What a Nanobody Needs to Hold HNS Binding Protein

The target is HNS binding protein, shown here as a sequence that may be one domain of it: MALTYKQKVSFEVTLVVTSETEQGFAEQLKNWAKEYVRDPFTLSPLKRHILITSLTYGVEAAIKECSKSGIRQLIKDEFHPRNNGEVNKLSPVQVN
The binder is a nanobody, numbered like the target by simple position along the chain shown, and it starts as: QVQLVESVGGLVQPGDSLRLSCAASGPFFGFLSVAWFRQVPGKEREFVSHIFTEDLTDYADSVEGRFTISRDSAKRTVYLQMNTLAPEDTAAYYCAAALGFAFNYDDESSFDSWGQGTLVTVSS

Backbone model:
């Protein structure tokens, strides 16, 4: 007989970002804005979302969105069925 | 510490294509920022391209539209596809990595792991 069951996993990650990094990313966001104005098709949907987030909620919020995308990718990579063999399905990864 | 192994470069003619690879060993491939920099002898190293996730990619203006950066999670490898190569693209190419999003990805000081470099020569 095979055993099939679901498990829900939750954890917290503490990320530290310096004021220097925030200032540097603010400059990168200006570059993304220039790219968008020059050619709207060069900016991916995710980069547009991050740019809009920075304009609406500030650079710190945009930084969080970048980190969230990386955490989703990490979980997808490590729990992909091909990589584990025992994992048959992974629900969409929620990062708050 | 992440170790990076770059593919062998090559000698090509103008208009040719070449694909570089950067294999990353170590944990957390999905949370790595990986960038390509290049250096012409006697000049400063310059930013070429960056990837954090498959949806977060960046390019220097000089290569946008010609170069494509991508990643393969199963092979734990980042690729730089270089199309329409010109003599100006002749350089030593280096892959670099940092854990987490490299917010200043066009600054080489943002990366703490570096490949050995690989030479790409486009004949003039």
């Amino acid at each position: 007989m095979a055993l099939t069951y679901k498990q829900k996993v939750s954890f917290e990650v503490t990320l530290v970002v310096t004021s220097e990094t925030e200032q540097g990313f603010a400059e990168q966001l200006k570059n993304w804005a220039k790219e968008y104005v020059r050619d709207p098709f060069t900016l991916s949907p995710l980069k547009r979302h991050i740019l809009i987030t920075s304009l609406t909620y500030g650079v710190e919020a945009a930084i969080k969105e970048c980190s969230k995308s990386g955490i989703r990718q990490l979980i997808k990579d490590e729990f992909h069925p091909r990589n584990n063999g025992e994992v048959n399905k992974l629900s969409p990864v929620q990062v708050n | 510490q992440v170790q990076l192994v770059e593919s062998v470069g090559g000698l090509v003619q103008p208009g040719d294509s070449l694909r570089l690879s950067c294999a990353a060993s170590g944990p957390f491939f999905g949370f790595l920022s990986v960038a390509w920099f290049r250096q012409v002898p006697g000049k400063e190293r310059e930013f070429v391209s960056h990837i954090f996730t498959e949806d977060l990619t960046d390019y220097a203006d000089s290569v946008e539209g010609r170069f494509t950066i991508s990643r393969d999670s199963a092979k734990r490898t980042v690729y730089l596809q270089m199309n329409t190569l010109a003599p100006e693209d002749t350089a030593a190419y280096y892959c670099a990595a940092a854990l987490g999003f490299a917010f200043n990805y066009d600054d080489e000081s943002s990366f703490d792991s570096w490949g050995q470099g690989t030479l790409v020569t486009v004949s003039s």

Every structure and every outcome below is computed, not measured, so real binding could turn out differently. Each mutant is compared with the reference, meaning the best design so far; at first that is the starting design.

1. What happens to binding of the target when the binder carries Thr53 to Ile and Leu56 to Phe in CDR2, plus Phe103 to Leu in CDR3? Binding probably deteriorates, and the reference stays unchanged. In the reference, Thr53 touches the target's Ser69 and Gln73, Leu56 rests against Leu46 and Ile50, and Phe103 reaches Thr21, Phe25, Ile63 and Cys66. The model cannot place the mutant reliably, so its new contacts are unknown. One possible reason is that Leu103, smaller than Phe and without a ring, fills less of the space among those four residues, but the three substitutions cannot be told apart.

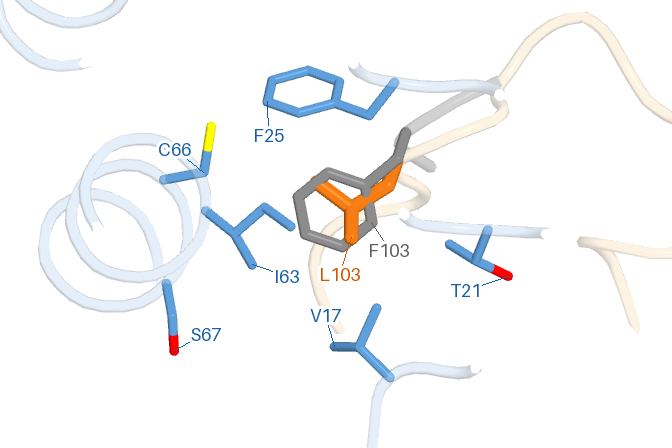
Close-up of Phe103 to Leu, with the old side chain in gray, the new one in orange and target residues Thr21, Phe25, Ile63 and Cys66 among those in blue. These views use one predicted model apiece and draw its polar contacts as dashes; the text follows the consensus of the predictions, so the two can differ.

2. True or false: compared with the reference, Phe31 to Tyr in CDR1 together with Asp55 to Glu and Thr57 to Ile in CDR2 changes binding to the target very little. False; binding is predicted to improve, and all three substitutions are carried forward. Tyr31 keeps Gly70 and Ile71 but gives up Leu74. Glu55 keeps its backbone hydrogen bond to Ser44 and its contact with Leu46, and adds a salt bridge with Arg72. Residue 57 holds Lys47 through its backbone before and after. Nearby, Thr53 gains a hydrogen bond to Ser69, and Leu56 trades Ile50 for Cys66. The longer acid at 55 probably helps by reaching the positive Arg72, though the gain belongs to the group.

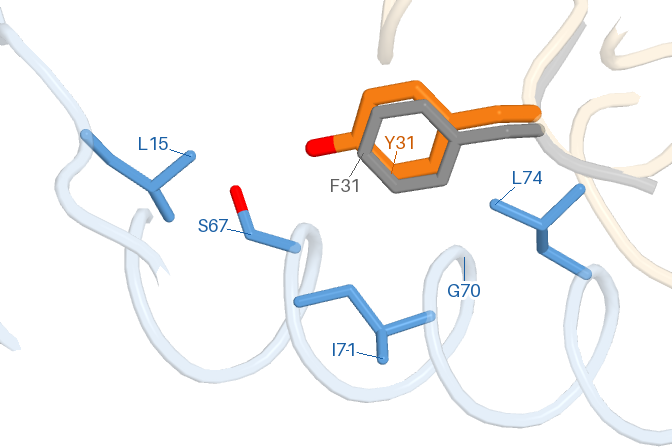
Close-up of Phe31 to Tyr, with target residues Gly70, Ile71 and Leu74 among those drawn.

3. Where does the mutant with Leu56 to Ser and Asp58 to Gly, both in CDR2, stand relative to the reference in terms of binding the target? Far behind the reference, by prediction, so neither substitution is kept. Leu56 had been resting on Leu46 and Cys66, and Asp58 had formed a salt bridge with Lys47. The model offers no dependable placement for the mutant. Gly has no charged side chain, so the attraction to Lys47 is presumably gone; small, polar Ser56 may add to the harm, and the pair cannot be separated.

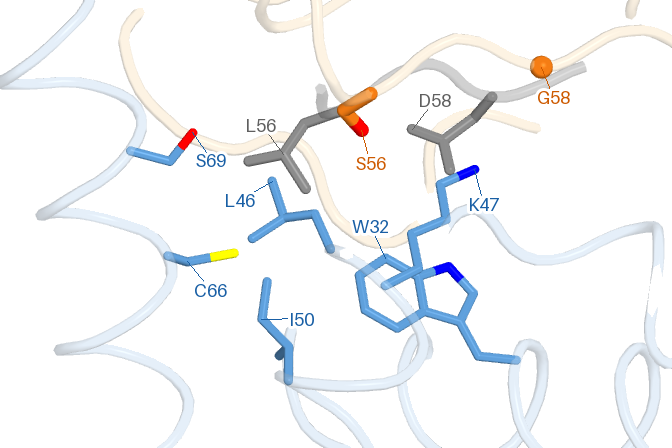
Close-up of Leu56 to Ser and Asp58 to Gly, with target residues Leu46, Lys47 and Cys66 among those drawn.

4. What happens to binding of the target when the binder carries Tyr31 to Leu in CDR1 and Glu55 to Asp in CDR2? Binding probably deteriorates, and the reference keeps Tyr31 and Glu55. Leu31 still meets Gly70 but exchanges Ile71 for Leu74. Asp55 retains the backbone hydrogen bond to Ser44 and the contact with Leu46, yet the salt bridge with Arg72 disappears. The shorter acid likely falls short of that positive charge, although Leu31 may share the blame.

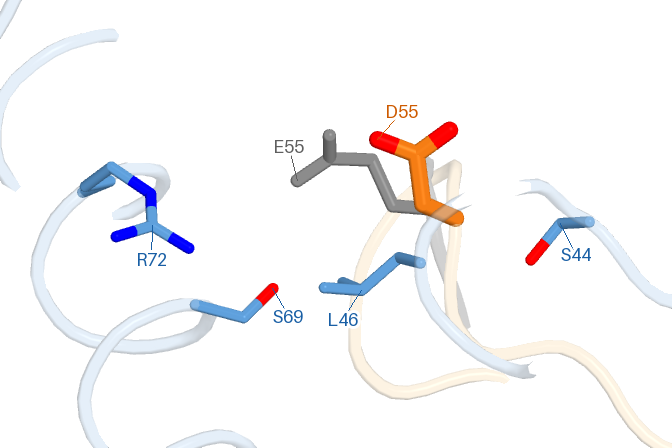
Close-up of Glu55 to Asp, with target residues Ser44, Leu46, Ser69 and Arg72 drawn.

5. True or false: compared with the reference, Gly30 to Thr in CDR1 with Tyr105 to Gly in CDR3 changes binding to the target very little. False; binding is predicted to deteriorate greatly, and both substitutions are dropped. Gly30 had made a backbone hydrogen bond to Asp77; Thr30 loses it and lies against Gln73, Leu74 and Asp77 instead. Tyr105 had hydrogen-bonded to Gln28 and Trp32, whereas Gly105 only grazes Gln28. Contacts by Phe28, Arg71 and Phe103 also thin out. Gly has no side chain with which to replace Tyr's hydrogen bonds, which is a likely but not isolated cause.

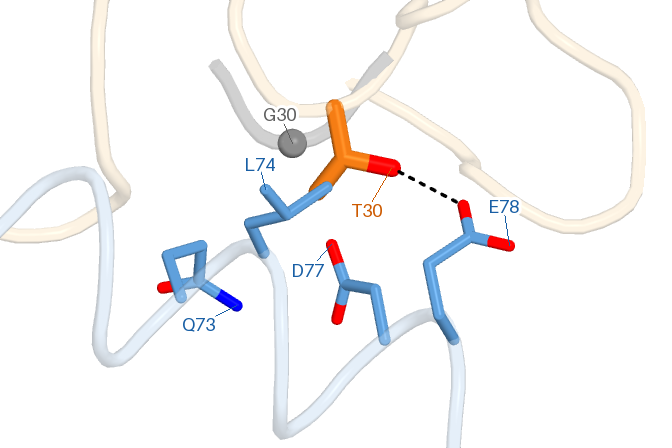
Close-up of Gly30 to Thr, with target residues Gln73, Leu74, Asp77 and Glu78 drawn.

6. Where does the mutant with Gly30 to Ser alone, in CDR1, stand relative to the reference in terms of binding the target? About level with the reference, by prediction, so Gly30 stays. The backbone hydrogen bond to Asp77 gives way to one from the Ser side chain, which also touches Gln73 and Leu74. Elsewhere, Asn104 gains a hydrogen bond to the backbone of Phe25, while Arg71 loses its contact with Gln73. A small polar side chain can apparently stand in for the backbone's link to Asp77.

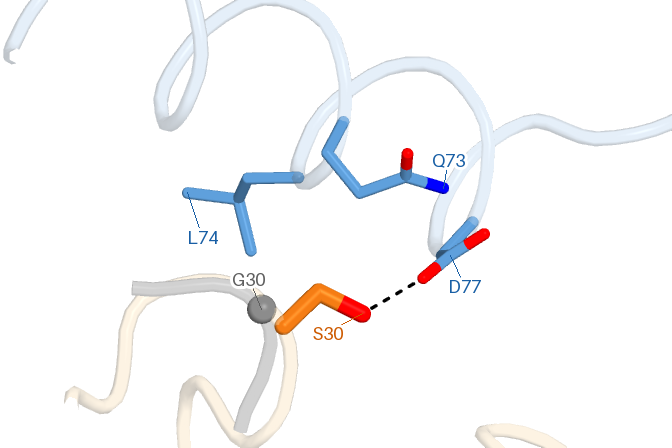
Close-up of Gly30 to Ser, with target residues Gln73, Leu74 and Asp77 drawn.

7. What happens to binding of the target when the binder carries Leu56 to Gln in CDR2 plus Phe103 to Ile and Tyr105 to Ile in CDR3? Binding probably deteriorates by a large margin, and the reference is unchanged. Gln56 keeps Leu46 but loses Cys66. Ile103 holds Thr21 and picks up Gly24, but gives up Phe25, Ile63 and Cys66. Ile105 scarcely meets Gln28, where Tyr105 had hydrogen-bonded to both Gln28 and Trp32, and Asp106 loses its own hydrogen bond to Gln28. An Ile side chain cannot form hydrogen bonds, which may explain part of the loss; the shares of the three remain unknown.

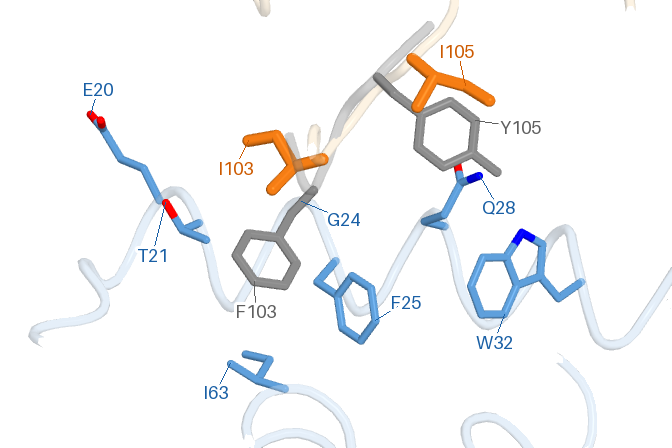
Close-up of Phe103 to Ile and Tyr105 to Ile, with target residues Thr21, Phe25, Gln28 and Trp32 among those drawn.

8. True or false: compared with the reference, Asn104 to Gln with Tyr105 to Thr, both in CDR3, changes binding to the target very little. True, according to the model, and the reference keeps Asn104 and Tyr105. Gln104 still touches Gly24 but drops its hydrogen bond to Gln28. Thr105 leaves Trp32, yet it bonds to Gln28 through both side chain and backbone. Asp106 lets go of Gln28, while Leu56 and Phe101 gain contact with Trp32. Thr's hydroxyl plausibly preserves enough of the polar link to Gln28 to offset the losses.

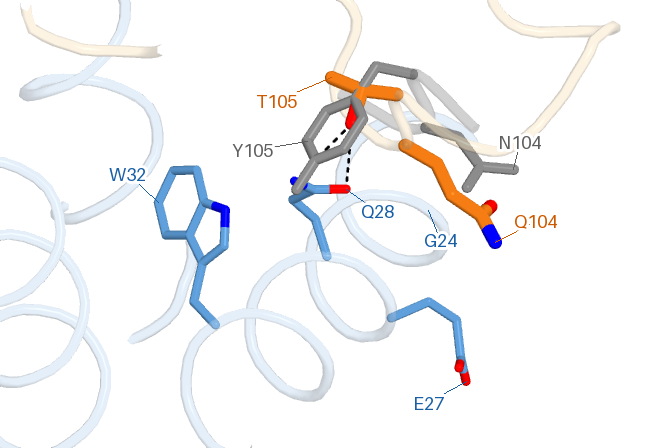
Close-up of Tyr105 to Thr and Asn104 to Gln, with target residues Gly24, Glu27, Gln28 and Trp32 drawn.

9. Where does the mutant with Phe52 to Tyr in CDR2 plus Asn104 to Glu and Tyr105 to Gln in CDR3 stand relative to the reference in terms of binding the target? Behind the reference, by prediction, so none of the three is kept. Tyr52 touches Gly70 just as Phe52 does. Glu104 stays on Gly24 but loses the hydrogen bond to Gln28 and comes near the target's Glu20. Gln105 keeps its hydrogen bond to Gln28 and loses the one to Trp32. Two negative charges repel, so Glu104 beside Glu20 is a reasonable suspect, though not a proven one.

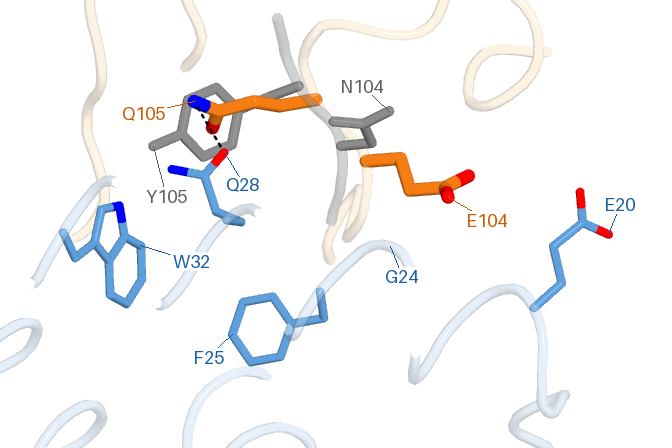
Close-up of Tyr105 to Gln and Asn104 to Glu, with target residues Glu20, Gly24, Gln28 and Trp32 among those drawn.

10. What happens to binding of the target when the binder carries Tyr31 to Leu in CDR1 and Asp107 to Arg in CDR3? Binding probably deteriorates, and both original residues remain in the reference. Leu31 keeps Gly70 and Ile71 and even adds Leu74. Asp107 has no steady partner on the target, and Arg107 merely brushes Gly24. The contacts do not explain the poorer result.

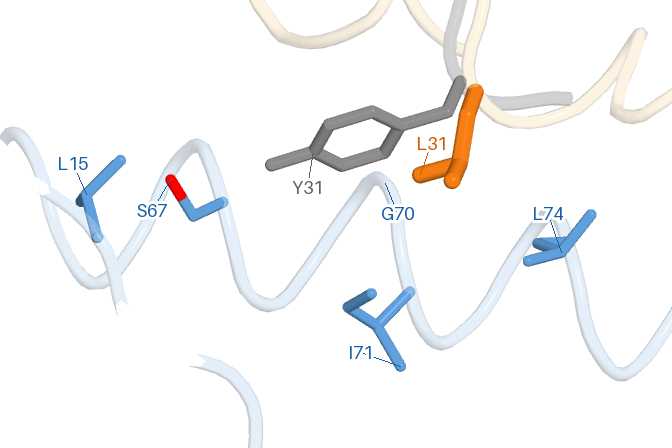
Close-up of Tyr31 to Leu, with target residues Gly70, Ile71 and Leu74 among those drawn.

11. True or false: compared with the reference, Leu56 to Ile in CDR2 with Phe103 to Gly in CDR3 changes binding to the target very little. False; binding is predicted to improve, and both substitutions join the reference. Ile56 keeps Leu46 and Cys66 and adds Trp32. Gly103 gives up the broad contact that Phe103 had made, leaving only light touches on Thr21, Gly24, Phe25 and Gln28. The branched, greasy Ile may suit its hydrophobic neighbors well enough to outweigh that loss, but no mutant tests the two changes separately.

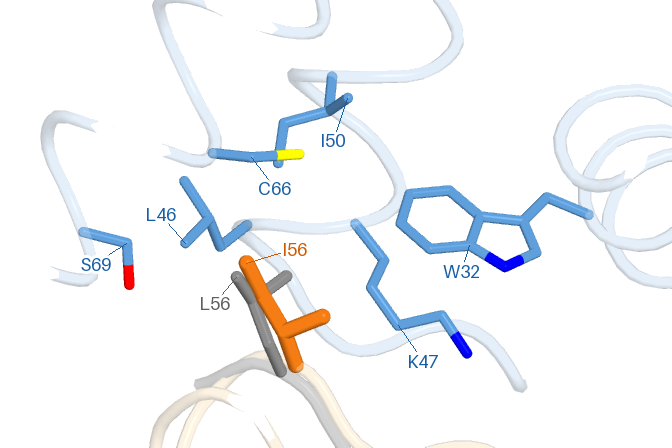
Close-up of Leu56 to Ile, with target residues Trp32, Leu46 and Cys66 among those drawn.

12. Where does the mutant with Gly30 to Leu in CDR1, Phe52 to Leu in CDR2 and Phe101 to Trp in CDR3 stand relative to the reference in terms of binding the target? Far behind the reference, by prediction, and all three are dropped. The reference has Gly30's backbone bonded to Asp77, Phe52 on Gly70, and Phe101 against Phe25 and Cys66. The model finds no trustworthy arrangement for the mutant. Trp is bulkier than Phe and may crowd position 101, but any of the three could be responsible.

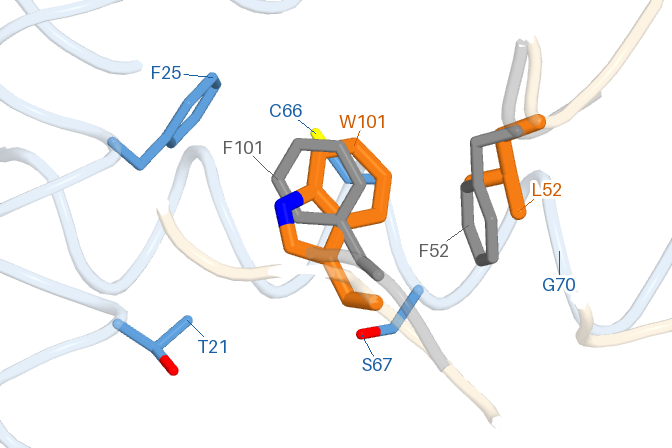
Close-up of Phe101 to Trp and Phe52 to Leu, laid onto the earlier design's pose, with target residues Phe25, Cys66 and Gly70 among those drawn.

13. What happens to binding of the target when the binder carries Gly30 to Lys in CDR1 with Glu54 to Asp and Asp58 to Asn in CDR2? Binding probably deteriorates, and the reference stands. Lys30 touches Leu74 and Asp77 and forms a salt bridge with Glu78, but the backbone bond to Asp77 goes, and so does Arg76's salt bridge with Glu78. Asp54 gains a backbone hydrogen bond to Gln73. Asn58 still bonds to Trp32 and Lys47, but it is neutral, so the salt bridge with Lys47 is lost. That missing charge may matter most, though the mixture leaves doubt.

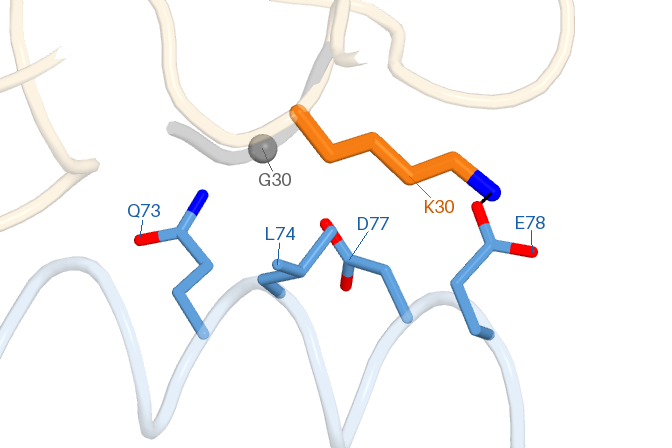
Close-up of Gly30 to Lys, with target residues Gln73, Leu74, Asp77 and Glu78 drawn.

14. True or false: compared with the reference, Phe52 to Met with Thr53 to Ile, both in CDR2, changes binding to the target very little. False; binding is predicted to deteriorate greatly, and neither is kept. Met52 moves from Gly70 to Cys66. Ile53 keeps Ser69 and Gln73 and adds Leu46, but loses the hydrogen bond to Ser69. Glu55 also loses its salt bridge with Arg72. Ile cannot replace the hydrogen bond of Thr's hydroxyl, a probable contributor alongside the change at 52.

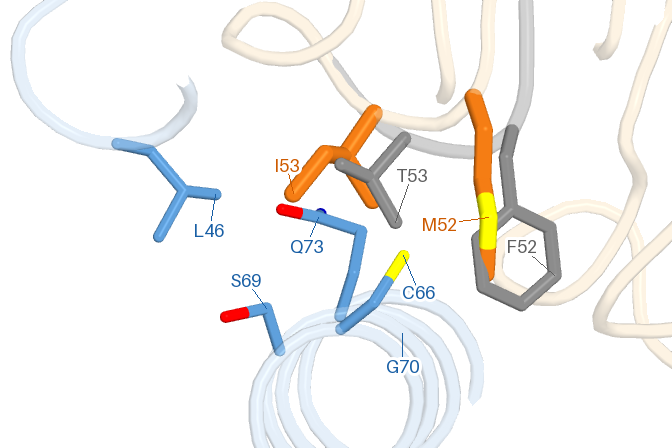
Close-up of Thr53 to Ile and Phe52 to Met, with target residues Leu46, Cys66, Ser69, Gly70 and Gln73 drawn.

15. Where does the mutant with Gly30 to Arg in CDR1, Thr53 to Leu in CDR2 and Asn104 to Gln in CDR3 stand relative to the reference in terms of binding the target? Far behind the reference, by prediction, so all three are set aside. The reference links Gly30 to Asp77, Thr53 to Ser69, and Asn104 to Gln28 by hydrogen bonds. The mutant's placement is too uncertain to read. Leu53 cannot hydrogen-bond through its side chain, so the tie to Ser69 is probably lost, but the individual effects stay mixed.

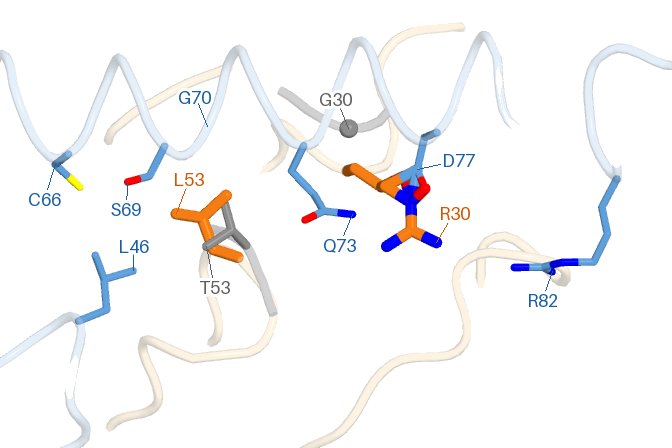
Close-up of Thr53 to Leu and Gly30 to Arg, with target residues Ser69, Gln73 and Asp77 among those drawn.

16. What happens to binding of the target when the binder carries Gly103 to His alone, in CDR3? Binding probably stays about level, and Gly103 remains in the reference. His103 makes only glancing contact with Gly24 and Gln28. Around it, Tyr31 gains a hydrogen bond to Ser67, Phe52 reaches Cys66, and Glu54 gains a backbone bond to Gln73, while Asn104 and Tyr105 lose their hydrogen bonds to Gln28 and Tyr105 loses Trp32's. These gains and losses may simply cancel.

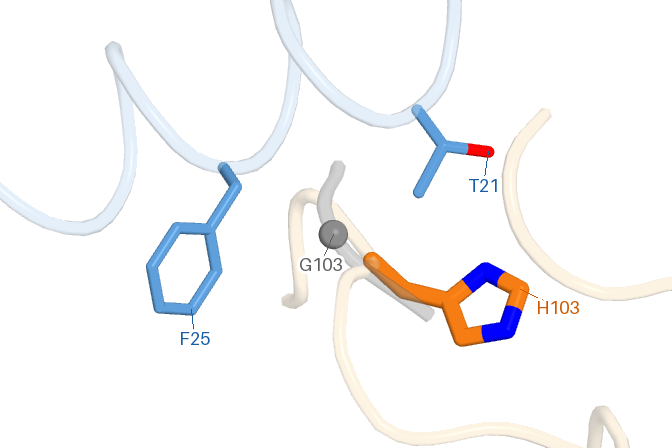
Close-up of Gly103 to His, with target residues Thr21 and Phe25 drawn.

17. True or false: compared with the reference, Phe101 to Ile alone, in CDR3, changes binding to the target very little. False; binding is predicted to improve, and Ile101 is carried forward. Phe101 touches Phe25 and Cys66; Ile101 keeps both and adds Ile63 and Ser67. Tyr31 gains a hydrogen bond to Ser67 and Phe52 reaches Cys66, although Asn104, Tyr105 and Asp106 lose hydrogen bonds to Gln28. A smaller but still greasy side chain seems to fit better among these residues.

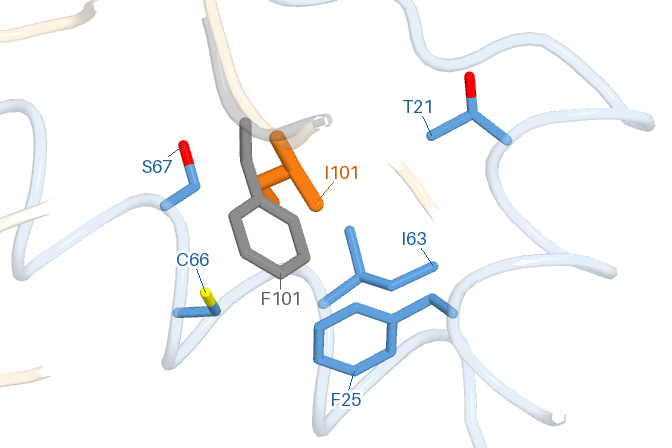
Close-up of Phe101 to Ile, with target residues Phe25, Ile63, Cys66 and Ser67 among those drawn.

The overall best is therefore the design with Tyr31, Glu55, Ile56, Ile57, Ile101 and Gly103. It is predicted to bind far better than the starting design, with moderate confidence in its interface: QVQLVESVGGLVQPGDSLRLSCAASGPFFGYLSVAWFRQVPGKEREFVSHIFTEEIIDYADSVEGRFTISRDSAKRTVYLQMNTLAPEDTAAYYCAAALGIAGNYDDESSFDSWGQGTLVTVSS

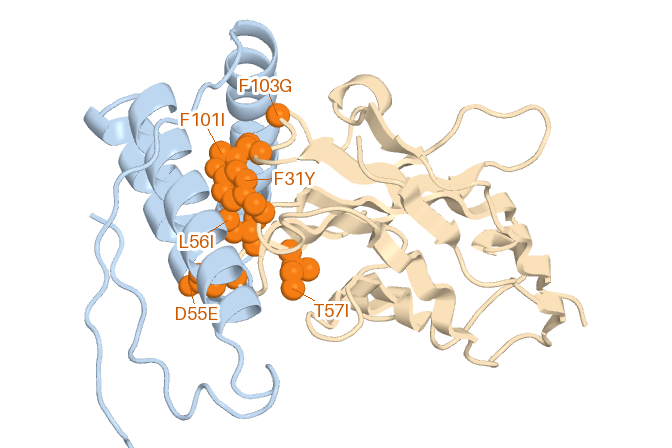
The whole final complex, with the target in pale blue, the binder in pale orange and the side chains that differ from the start as orange spheres.

What does this target want from a binder? The predictions favor greasy side chains of the right size at 56 and 101, facing Trp32 and Leu46, and Phe25, Ile63 and Cys66. Ile is the choice at both; only at 101 is it tested alone. Polar Ser or Gln at 56 and bulky Trp at 101 appear only in losing groups. Position 103 needs no large side chain: Gly serves, and His is level.

Charge should match its partner. Glu at 55 is favored over Asp for Arg72, and Asp at 58 for Lys47, although every test of these came in company. Acids are best kept away from Glu20, as Glu104 suggests.

The predictions also favor Thr at 53, bonded to Ser69, since Ile and Leu there always accompany losses. Phe at 52 and Tyr at 31 are the safer choices on the same shaky basis. At 105, a side chain that can hydrogen-bond looks useful: Tyr is kept and Thr is tolerated in a pair, but Gln sits in a losing group, so polarity alone may not suffice. At 30, Gly or Ser keeps the tie to Asp77, while larger residues appear only in mutants that fall behind.